Side-chain requirements of a minibinder against a Streptomyces peptidoglycan-binding domain

The site on the peptidoglycan-binding domain 1 protein from Streptomyces posed a mixed chemical problem. Its helices and strands presented nonpolar and aromatic groups alongside arginines and lysines, so a partner had to cover hydrophobic surface while accommodating positive charge. All structures and changes in binding described here were computational predictions, and none was measured in the laboratory.

Target sequence: MLPVRVSPFTSNCYLQYGNTGPGVRALQKNMNSCYGKSLVLDSSFGGATEDALEDVQDRIGARVDGEYGRETMLKMKWARYNPETGARVDCKYLP

Starting 80-residue minibinder: QDLYEIYPNITIIYYDDGSFILIPSGRERRREGESLEELKERAAREFREETGLRDAIVYRVLLDGKDEEEELDEFIDRLQ

Predicted complex (target, then binder):
């Protein structure tokens, strides 16, 4: 029996309120860079990060739950960077 | 108890011109008997399958979640 690609019966939440670490910082940075937010890059998913994410989710047509997961990842634009300068080239959807 | 081995997951995707994006992606748990290298390879494969990224633009996966978090934070800060 071949496995089928399985939808979200498992949690699709990657980051949520209370989480910390470089993943949170990367999310905060991307919302600032591609969605005009002014989050402090503190690597801490607090109320400001949650509120900003809800606004982004509303703009991109994702479920507005303030939790970063697969749907939000696939619907967001992501800043693309030049490796030599660190400069943002553009903001792109995943292909 | 494998429940305490939550591996934080950030995916780096390189494009042909060397530019890259840096994406928080799903949490991974190391499987029983799985080395860190095996985890990284599995995570990259699963990410490509889930997102449809299956050509030459995806090469890389994933920090190991150790004390290198501080270095990654600094790297993120330097991006403009």
């Amino acid at each position: 029996m071949l496995p089928v690609r399985v939808s979200p019966f498992t949690s699709n939440c990657y980051l949520q309120y209370g989480n910390t670490g470089p993943g949170v910082r990367a999310l905060q940075k991307n919302m600032n860079s591609c969605y005009g937010k002014s989050l402090v890059l503190d690597s801490s998913f607090g109320g400001a990060t949650e509120d900003a994410l809800e606004d982004v989710q509303d703009r991109i047509g994702a479920r507005v739950d303030g939790e970063y997961g697969r749907e939000t990842m696939l619907k967001m634009k992501w800043a693309r960077y030049n490796p030599e300068t660190g400069a943002r080239v553009d903001c792109k959807y995943l292909p | 108890q494998d429940l305490y081995e939550i591996y934080p997951n950030i995916t780096i995707i390189y494009y042909d011109d060397g530019s890259f994006i840096l994406i928080p992606s799903g949490r991974e748990r190391r499987r029983e008997g799985e080395s860190l290298e095996e985890l990284k390879e599995r995570a990259a494969r699963e990410f490509r399958e889930e997102t449809g990224l299956r050509d030459a633009i995806v090469y890389r996966v994933l920090l190991d979640g150790k004390d290198e978090e501080e270095e990654l934070d600094e790297f993120i800060d330097r991006l403009q």

In the starting model, the binder's second strand ran across target M73, W78 and R80 and formed a backbone hydrogen bond with Y81. Its second helix lay against target P22, R25, A26 and K29. Each candidate carried one or two binder mutations and was compared with the parent sequence, meaning the best design up to that point.

The predicted outcome of N9G+D73E for engagement of the target was an improvement. Binder loop position 9 had no persistent target contact as either residue. In the second helix, E73 kept the aspartate's salt bridge to target R25 and hydrogen bond to S43, and its longer side chain also reached P22. This comparison alone could not assign the gain to either mutation. Both were carried forward in the new parent sequence.

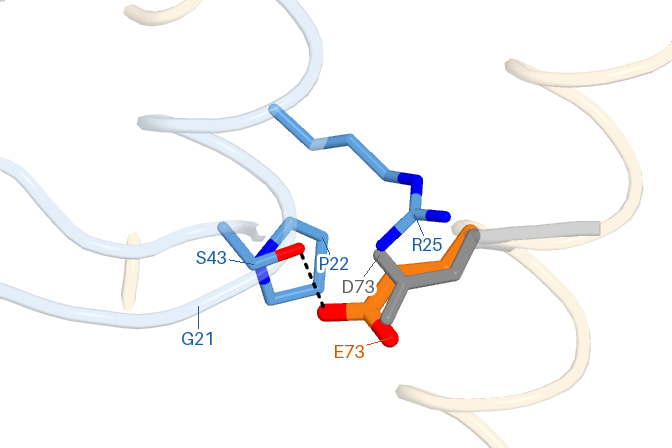
D73E beside target G21, P22, R25 and S43, with the old side chain in gray, the new one in orange and target residues in blue. Dashes in these pictures mark polar contacts in a single prediction; the text follows the consensus of the predictions, so the two can differ.

Against the target, the D17V variant was predicted to perform far worse than the parent sequence. D17, in the loop between the binder's first two strands, had formed a salt bridge with target R80. The variant could not be placed reliably on the target, so its contacts were unknown. Valine cannot pair with arginine, and its branched side chain may also have suited the turn poorly.

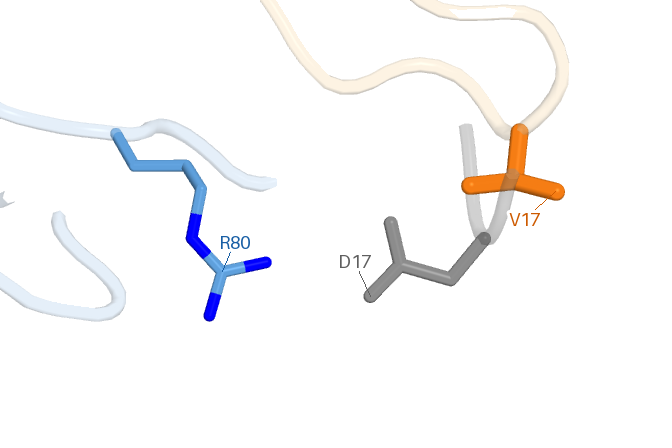
D17V near target R80, with the variant superimposed on the parent's pose.

With R27Q, the modelled association of the binder with the target seemed to hold. Binder loop residue R27 had hydrogen-bonded to target N19 and the backbone of target Y14, whereas glutamine made no lasting contact. Those bonds apparently contributed little on balance, as is common where water competes for polar groups. The parent sequence was retained.

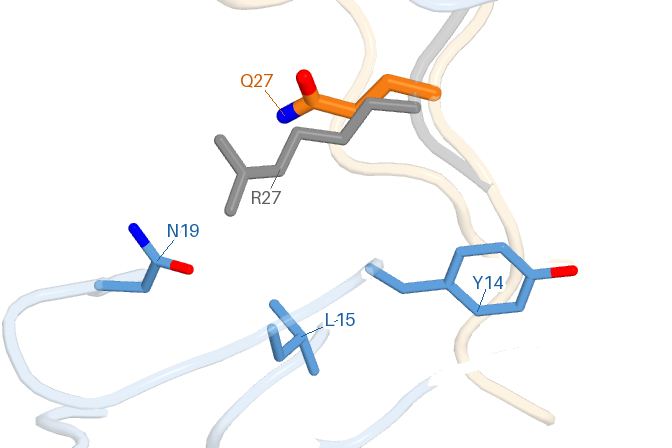
R27Q with target Y14, L15 and N19.

For F20Y+S25W, the computed outcome was a loss of engagement. In the second strand, tyrosine preserved the phenylalanine's backbone hydrogen bond to target Y81 and its contacts with Y81 and P83. Loop residue S25 had only grazed target Y14 and M73, and tryptophan rested against both. Binder L22 also reached target Y81, and binder E50 gained a hydrogen bond to target Y14. These added contacts did not explain the decline, which could have come from either mutation.

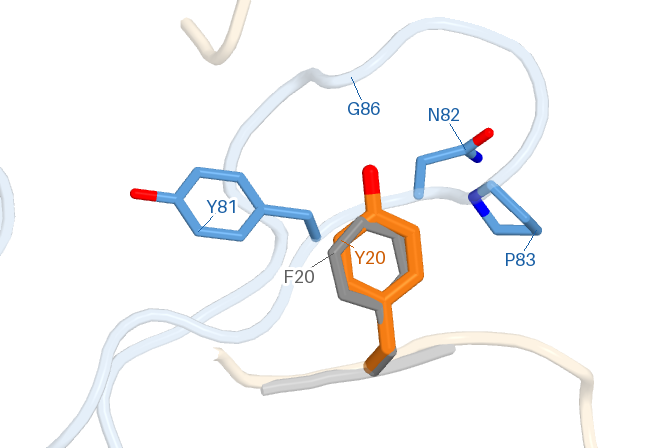
F20Y with target Y81, N82, P83 and G86.

The I10E variant was predicted to perform far worse than its parent. I10, in the first strand, had covered target P22 and G23, but glutamate only brushed A26. The binder shifted, and its L63, E69 and L72 all left target P22, while binder D2 found new partners in target K29, S33 and R88. A carboxylate is costly to bury against proline and glycine, which probably drove the rearrangement.

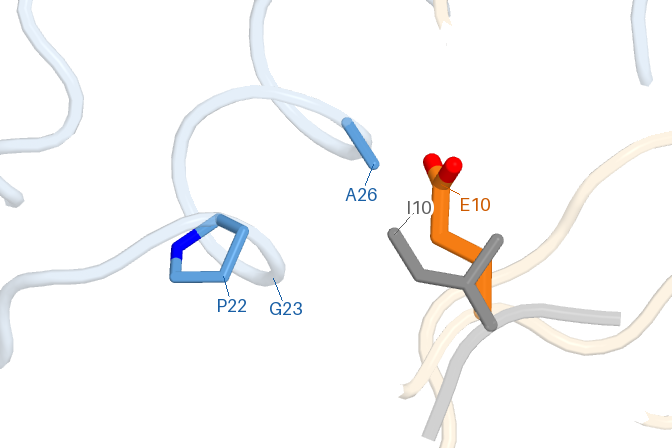
I10E with target P22, G23 and A26.

With S25L+L63A, the predicted association deteriorated. Leucine at binder position 25 made fuller contact with target Y14 and M73 than serine had, while shortening loop residue L63 removed its contact with target P22. In the binder's first helix, F47 lost target M73 and E50 lost a backbone hydrogen bond to target R70. Crowding near M73 and reduced coverage of P22 were both plausible causes.

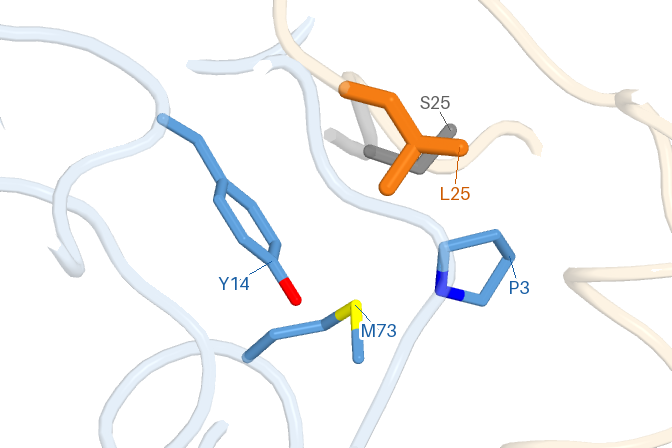
S25L with target P3, Y14 and M73.

The predicted outcome of Y15D+I76D was a large loss of engagement. First-strand Y15 had lain against target R80 and K92, and aspartate formed salt bridges with both. Second-helix I76 had contacted target P22, R25, A26 and K29, whereas aspartate kept only R25, through a salt bridge. The binder moved, separating its I10 from target G23 and its F47 from M73, and breaking the backbone hydrogen bond from its P24 to target Y68. The new ion pairs apparently could not replace the packing of the larger side chains, although the two mutations were not tested separately.

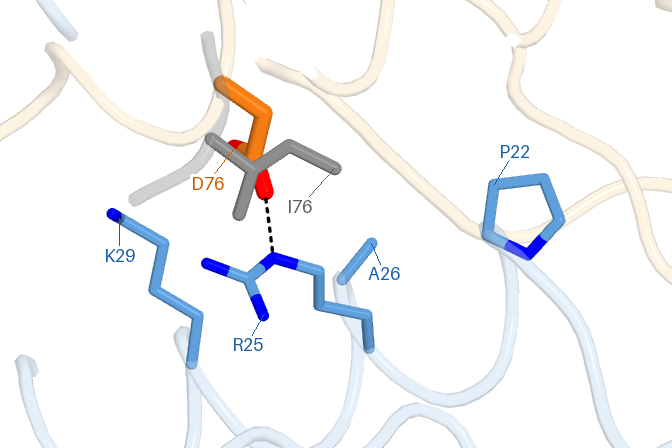
I76D with target P22, R25, A26 and K29.

Against the target, the F20W+I76F variant was computed to perform worse than the parent sequence. W20 retained the interactions with target Y81 and P83. F76 still met target P22, R25 and A26 but no longer K29, which binder L79 and Q80 engaged in new ways. Binder E73 lost its packing against target P22 and R25, and binder E50 its backbone hydrogen bond to R70. The bulkier ring may have unsettled the second helix, but a cost from W20 could not be excluded.

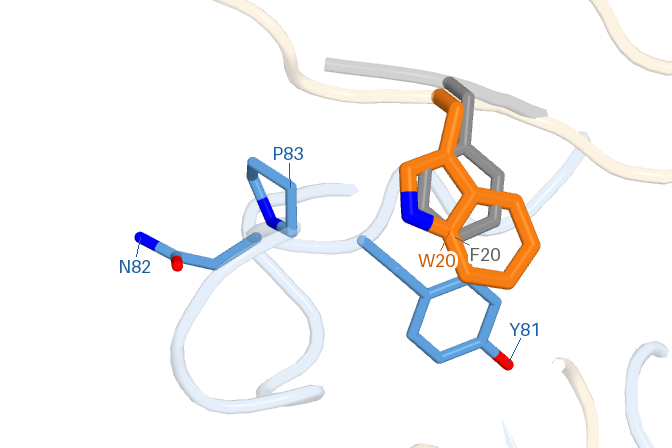
F20W with target Y81, N82 and P83.

With I23W, the modelled association appeared to weaken. Tryptophan at this second-strand position met the same hydrophobic cluster as isoleucine, formed by target M73, W78 and L94. Around it, binder P24 lost target L15, binder F47 lost M73 and binder D77 lost its backbone hydrogen bond to K29, although binder L79 gained contact with G86. The indole was probably too large to fit without displacing its neighbours.

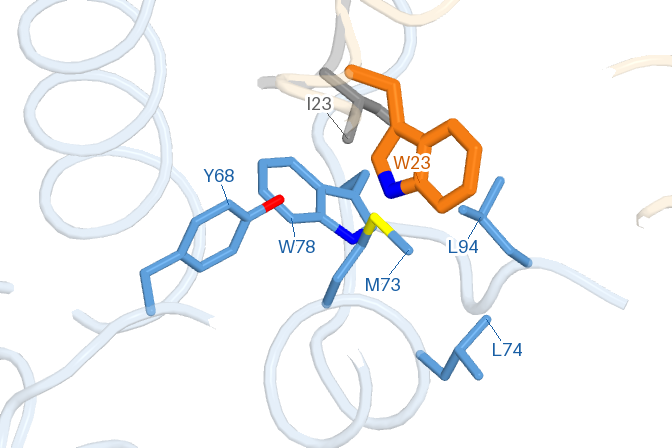
I23W with target Y68, M73, L74, W78 and L94.

The computed outcome of F47L was a loss of engagement. Both side chains at this first-helix position touched target M73, so the contacts did not account for the difference. An aromatic face often associates favorably with methionine sulfur, and the smaller leucine may also have supported the binder's own fold less well.

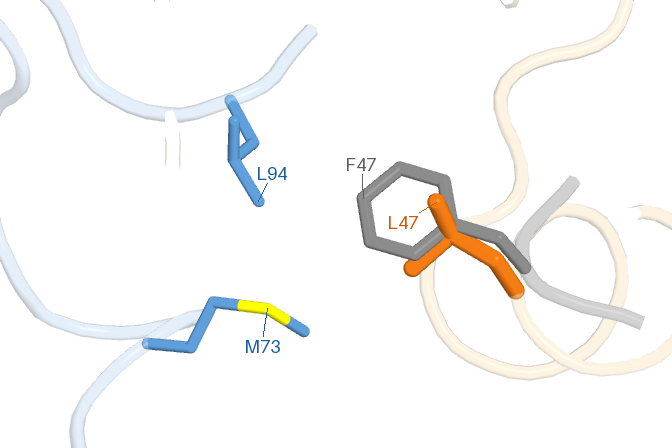
F47L with target M73 and L94.

The S19Q variant was predicted to perform far worse than the parent sequence. S19, in the second strand, had sat against target R80 and hydrogen-bonded to it. No dependable binding mode emerged for the variant. Because glutamine can also form hydrogen bonds, its greater length seemed the likelier problem, immediately beside the backbone pairing of binder F20 with target Y81.

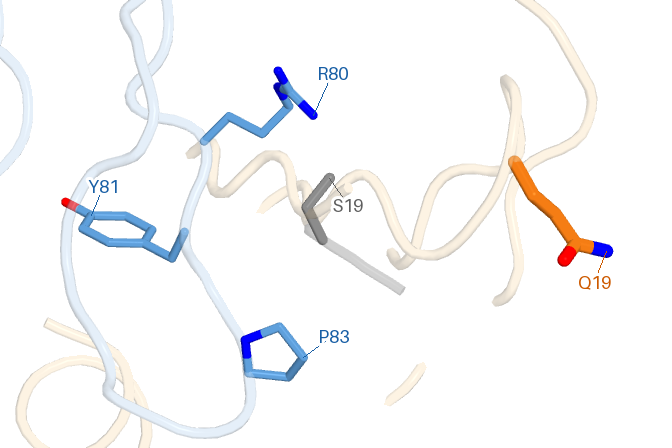
S19Q near target R80, Y81 and P83, with the variant superimposed on the parent's pose.

With E73D, the predicted association was essentially unchanged. Restoring aspartate in the binder removed the contact with target P22 but preserved the salt bridge to R25 and hydrogen bond to S43. Either acid therefore served. This candidate differed from the starting design only by N9G, suggesting that the earlier gain came mainly from that glycine, perhaps through an easier loop conformation. The parent sequence kept E73.

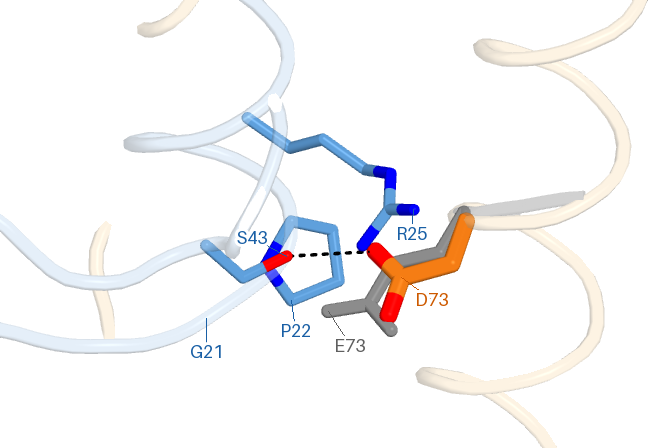
E73D with target G21, P22, R25 and S43.

For R27P, the predicted outcome was improved engagement of the target. Proline gave up the arginine's hydrogen bonds to target Y14 and N19 and instead nestled against Y14, while binder E50 lost its backbone hydrogen bond to target R70. Since glutamine had been neutral here, removal of the charge alone was an unlikely explanation. Proline's affinity for aromatic rings, or its stiffening of the loop, more probably accounted for the gain. R27P joined N9G and D73E in the parent sequence.

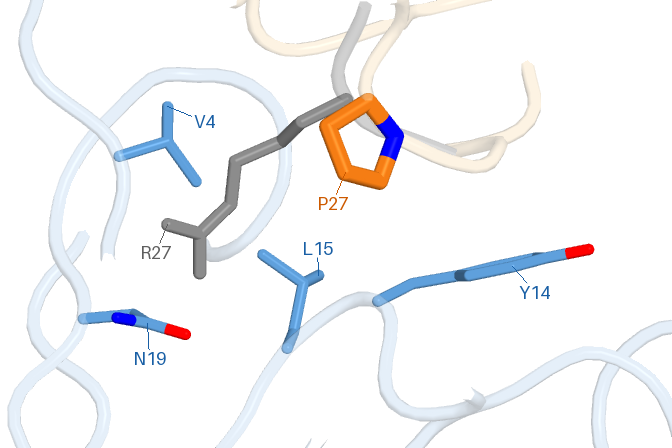
R27P with target V4, Y14, L15 and N19.

The T11I variant was computed to perform worse than this parent. Neither residue at this first-strand position stayed in contact with the target, but the adjacent binder I10 lost its contact with target P22. The effect was presumably indirect, through a small change in how the strand sat.

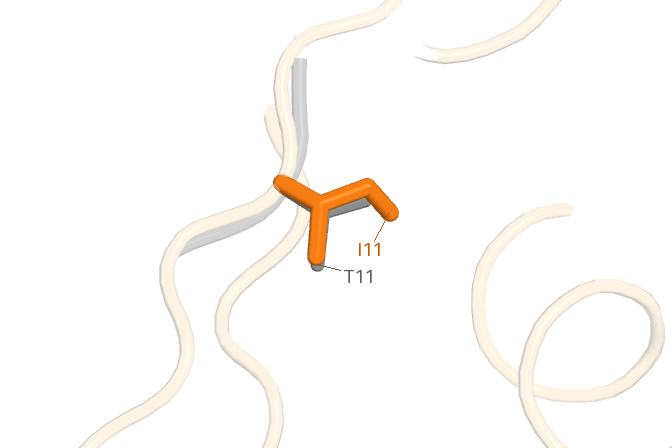
T11I, with no target residue near enough to be drawn.

With S25L, the modelled association seemed to deteriorate. Leucine again pressed against target Y14 and M73, which serine had scarcely reached, and binder P27 lost its contact with Y14. Tested alone, this mutation showed that added bulk here could carry a cost. Together with the earlier leucine and tryptophan candidates, it suggested that the loop was best served by a small residue at this position.

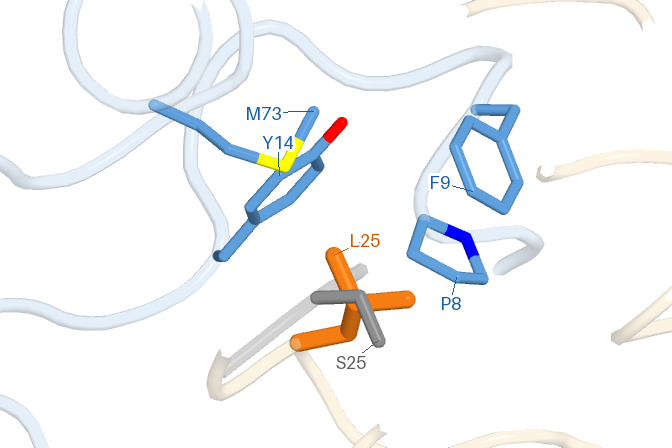
S25L with target P8, F9, Y14 and M73.

The predicted outcome of I21S+L63P was no appreciable change in engagement. Second-strand I21 had contacted target W78, R80 and K92, whereas serine hydrogen-bonded to the backbone of A79. P63 kept only marginal contact with target P22, and binder P24 gained A26. Binder Y15 lost target K92, and both the D17 salt bridge and the S19 hydrogen bond to target R80 disappeared. Those bonds were thus dispensable in this context, suggesting that shape or turn geometry had mattered in D17V and S19Q. Neither mutation was carried forward.

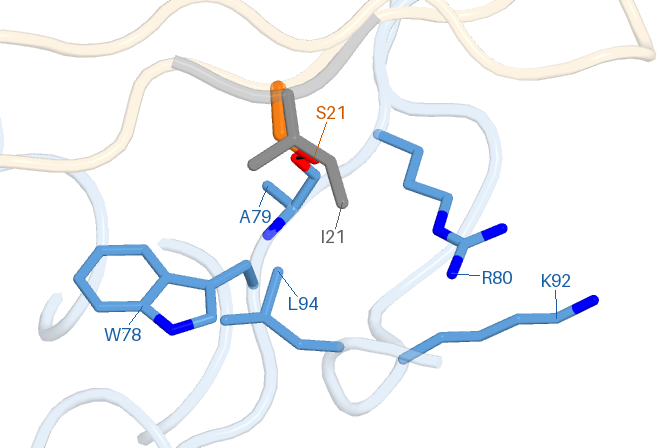
I21S with target W78, A79, R80, K92 and L94.

Against the target, the E73K variant was predicted to perform far worse than the parent sequence. Lysine still touched target R25, but placed a positive charge beside it and forfeited the salt bridge and the hydrogen bond to S43. The binder shifted, its P27 left target Y14, and its D77 lost the backbone hydrogen bond to K29. As both acids had been accepted here, the reversal of charge was the probable cause.

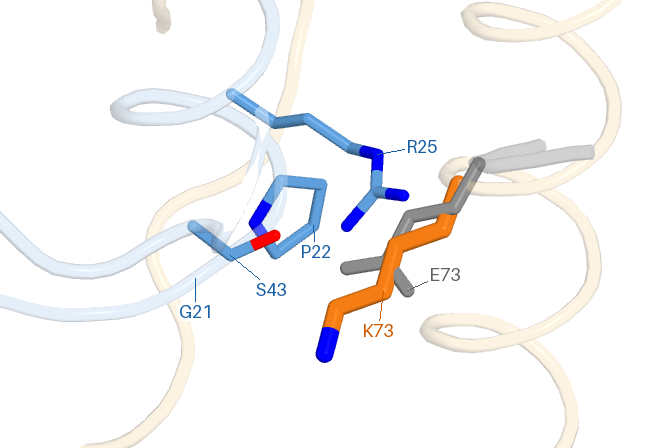
E73K with target G21, P22, R25 and S43.

With T11I+I21S, the predicted association weakened. Binder I11 remained out of contact, and S21 again exchanged packing against target W78, R80 and K92 for a hydrogen bond to the A79 backbone. Binder P24 gained target A26, but binder Y15 lost K92 and binder S19 separated from R80. T11I had been unfavorable alone, so the decline could not be assigned to I21S.

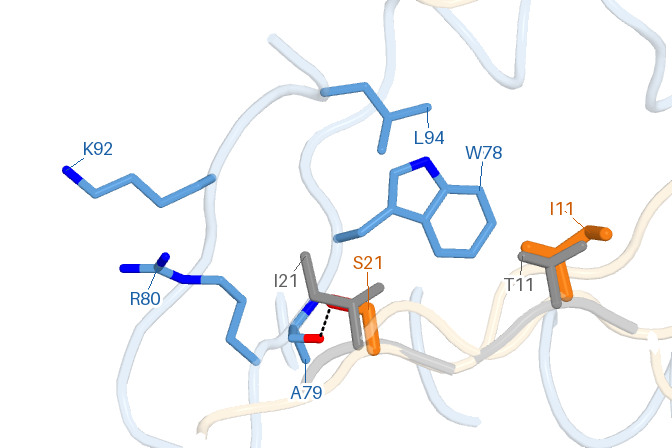
I21S and T11I, with target W78, A79, R80, K92 and L94.

The best design overall carried N9G+R27P+D73E. It had a confidently modelled interface and was predicted to engage the target far better than the starting design.

Final sequence: QDLYEIYPGITIIYYDDGSFILIPSGPERRREGESLEELKERAAREFREETGLRDAIVYRVLLDGKDEEEELEEFIDRLQ

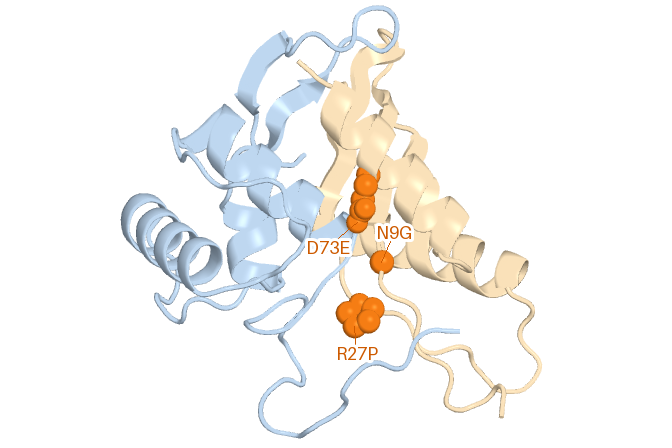
The final complex, with the target in pale blue, the binder in pale orange and side chains that differ from the start as orange spheres.

Overall, the predictions favored closely fitted nonpolar side chains at the centre of the interface: binder I10 over target P22 and G23, I23 against target M73, W78 and L94, and aromatic F47 beside M73. They also supported keeping binder Y15, F20 and I76, although these were altered only in paired mutations. Target R25 was best met by an acid of either length at binder position 73, and target R80 by the compact D17 and S19. In the binder's loops, the models favored proline at position 27 against target Y14, a small residue at 25 and probably glycine at 9. They disfavored burying a charge over target P22, placing a positive charge beside target R25, enlarging binder positions 19, 23 or 25, and replacing binder T11 with isoleucine. Additional contacts did not by themselves improve predicted binding, and often came at the expense of existing packing.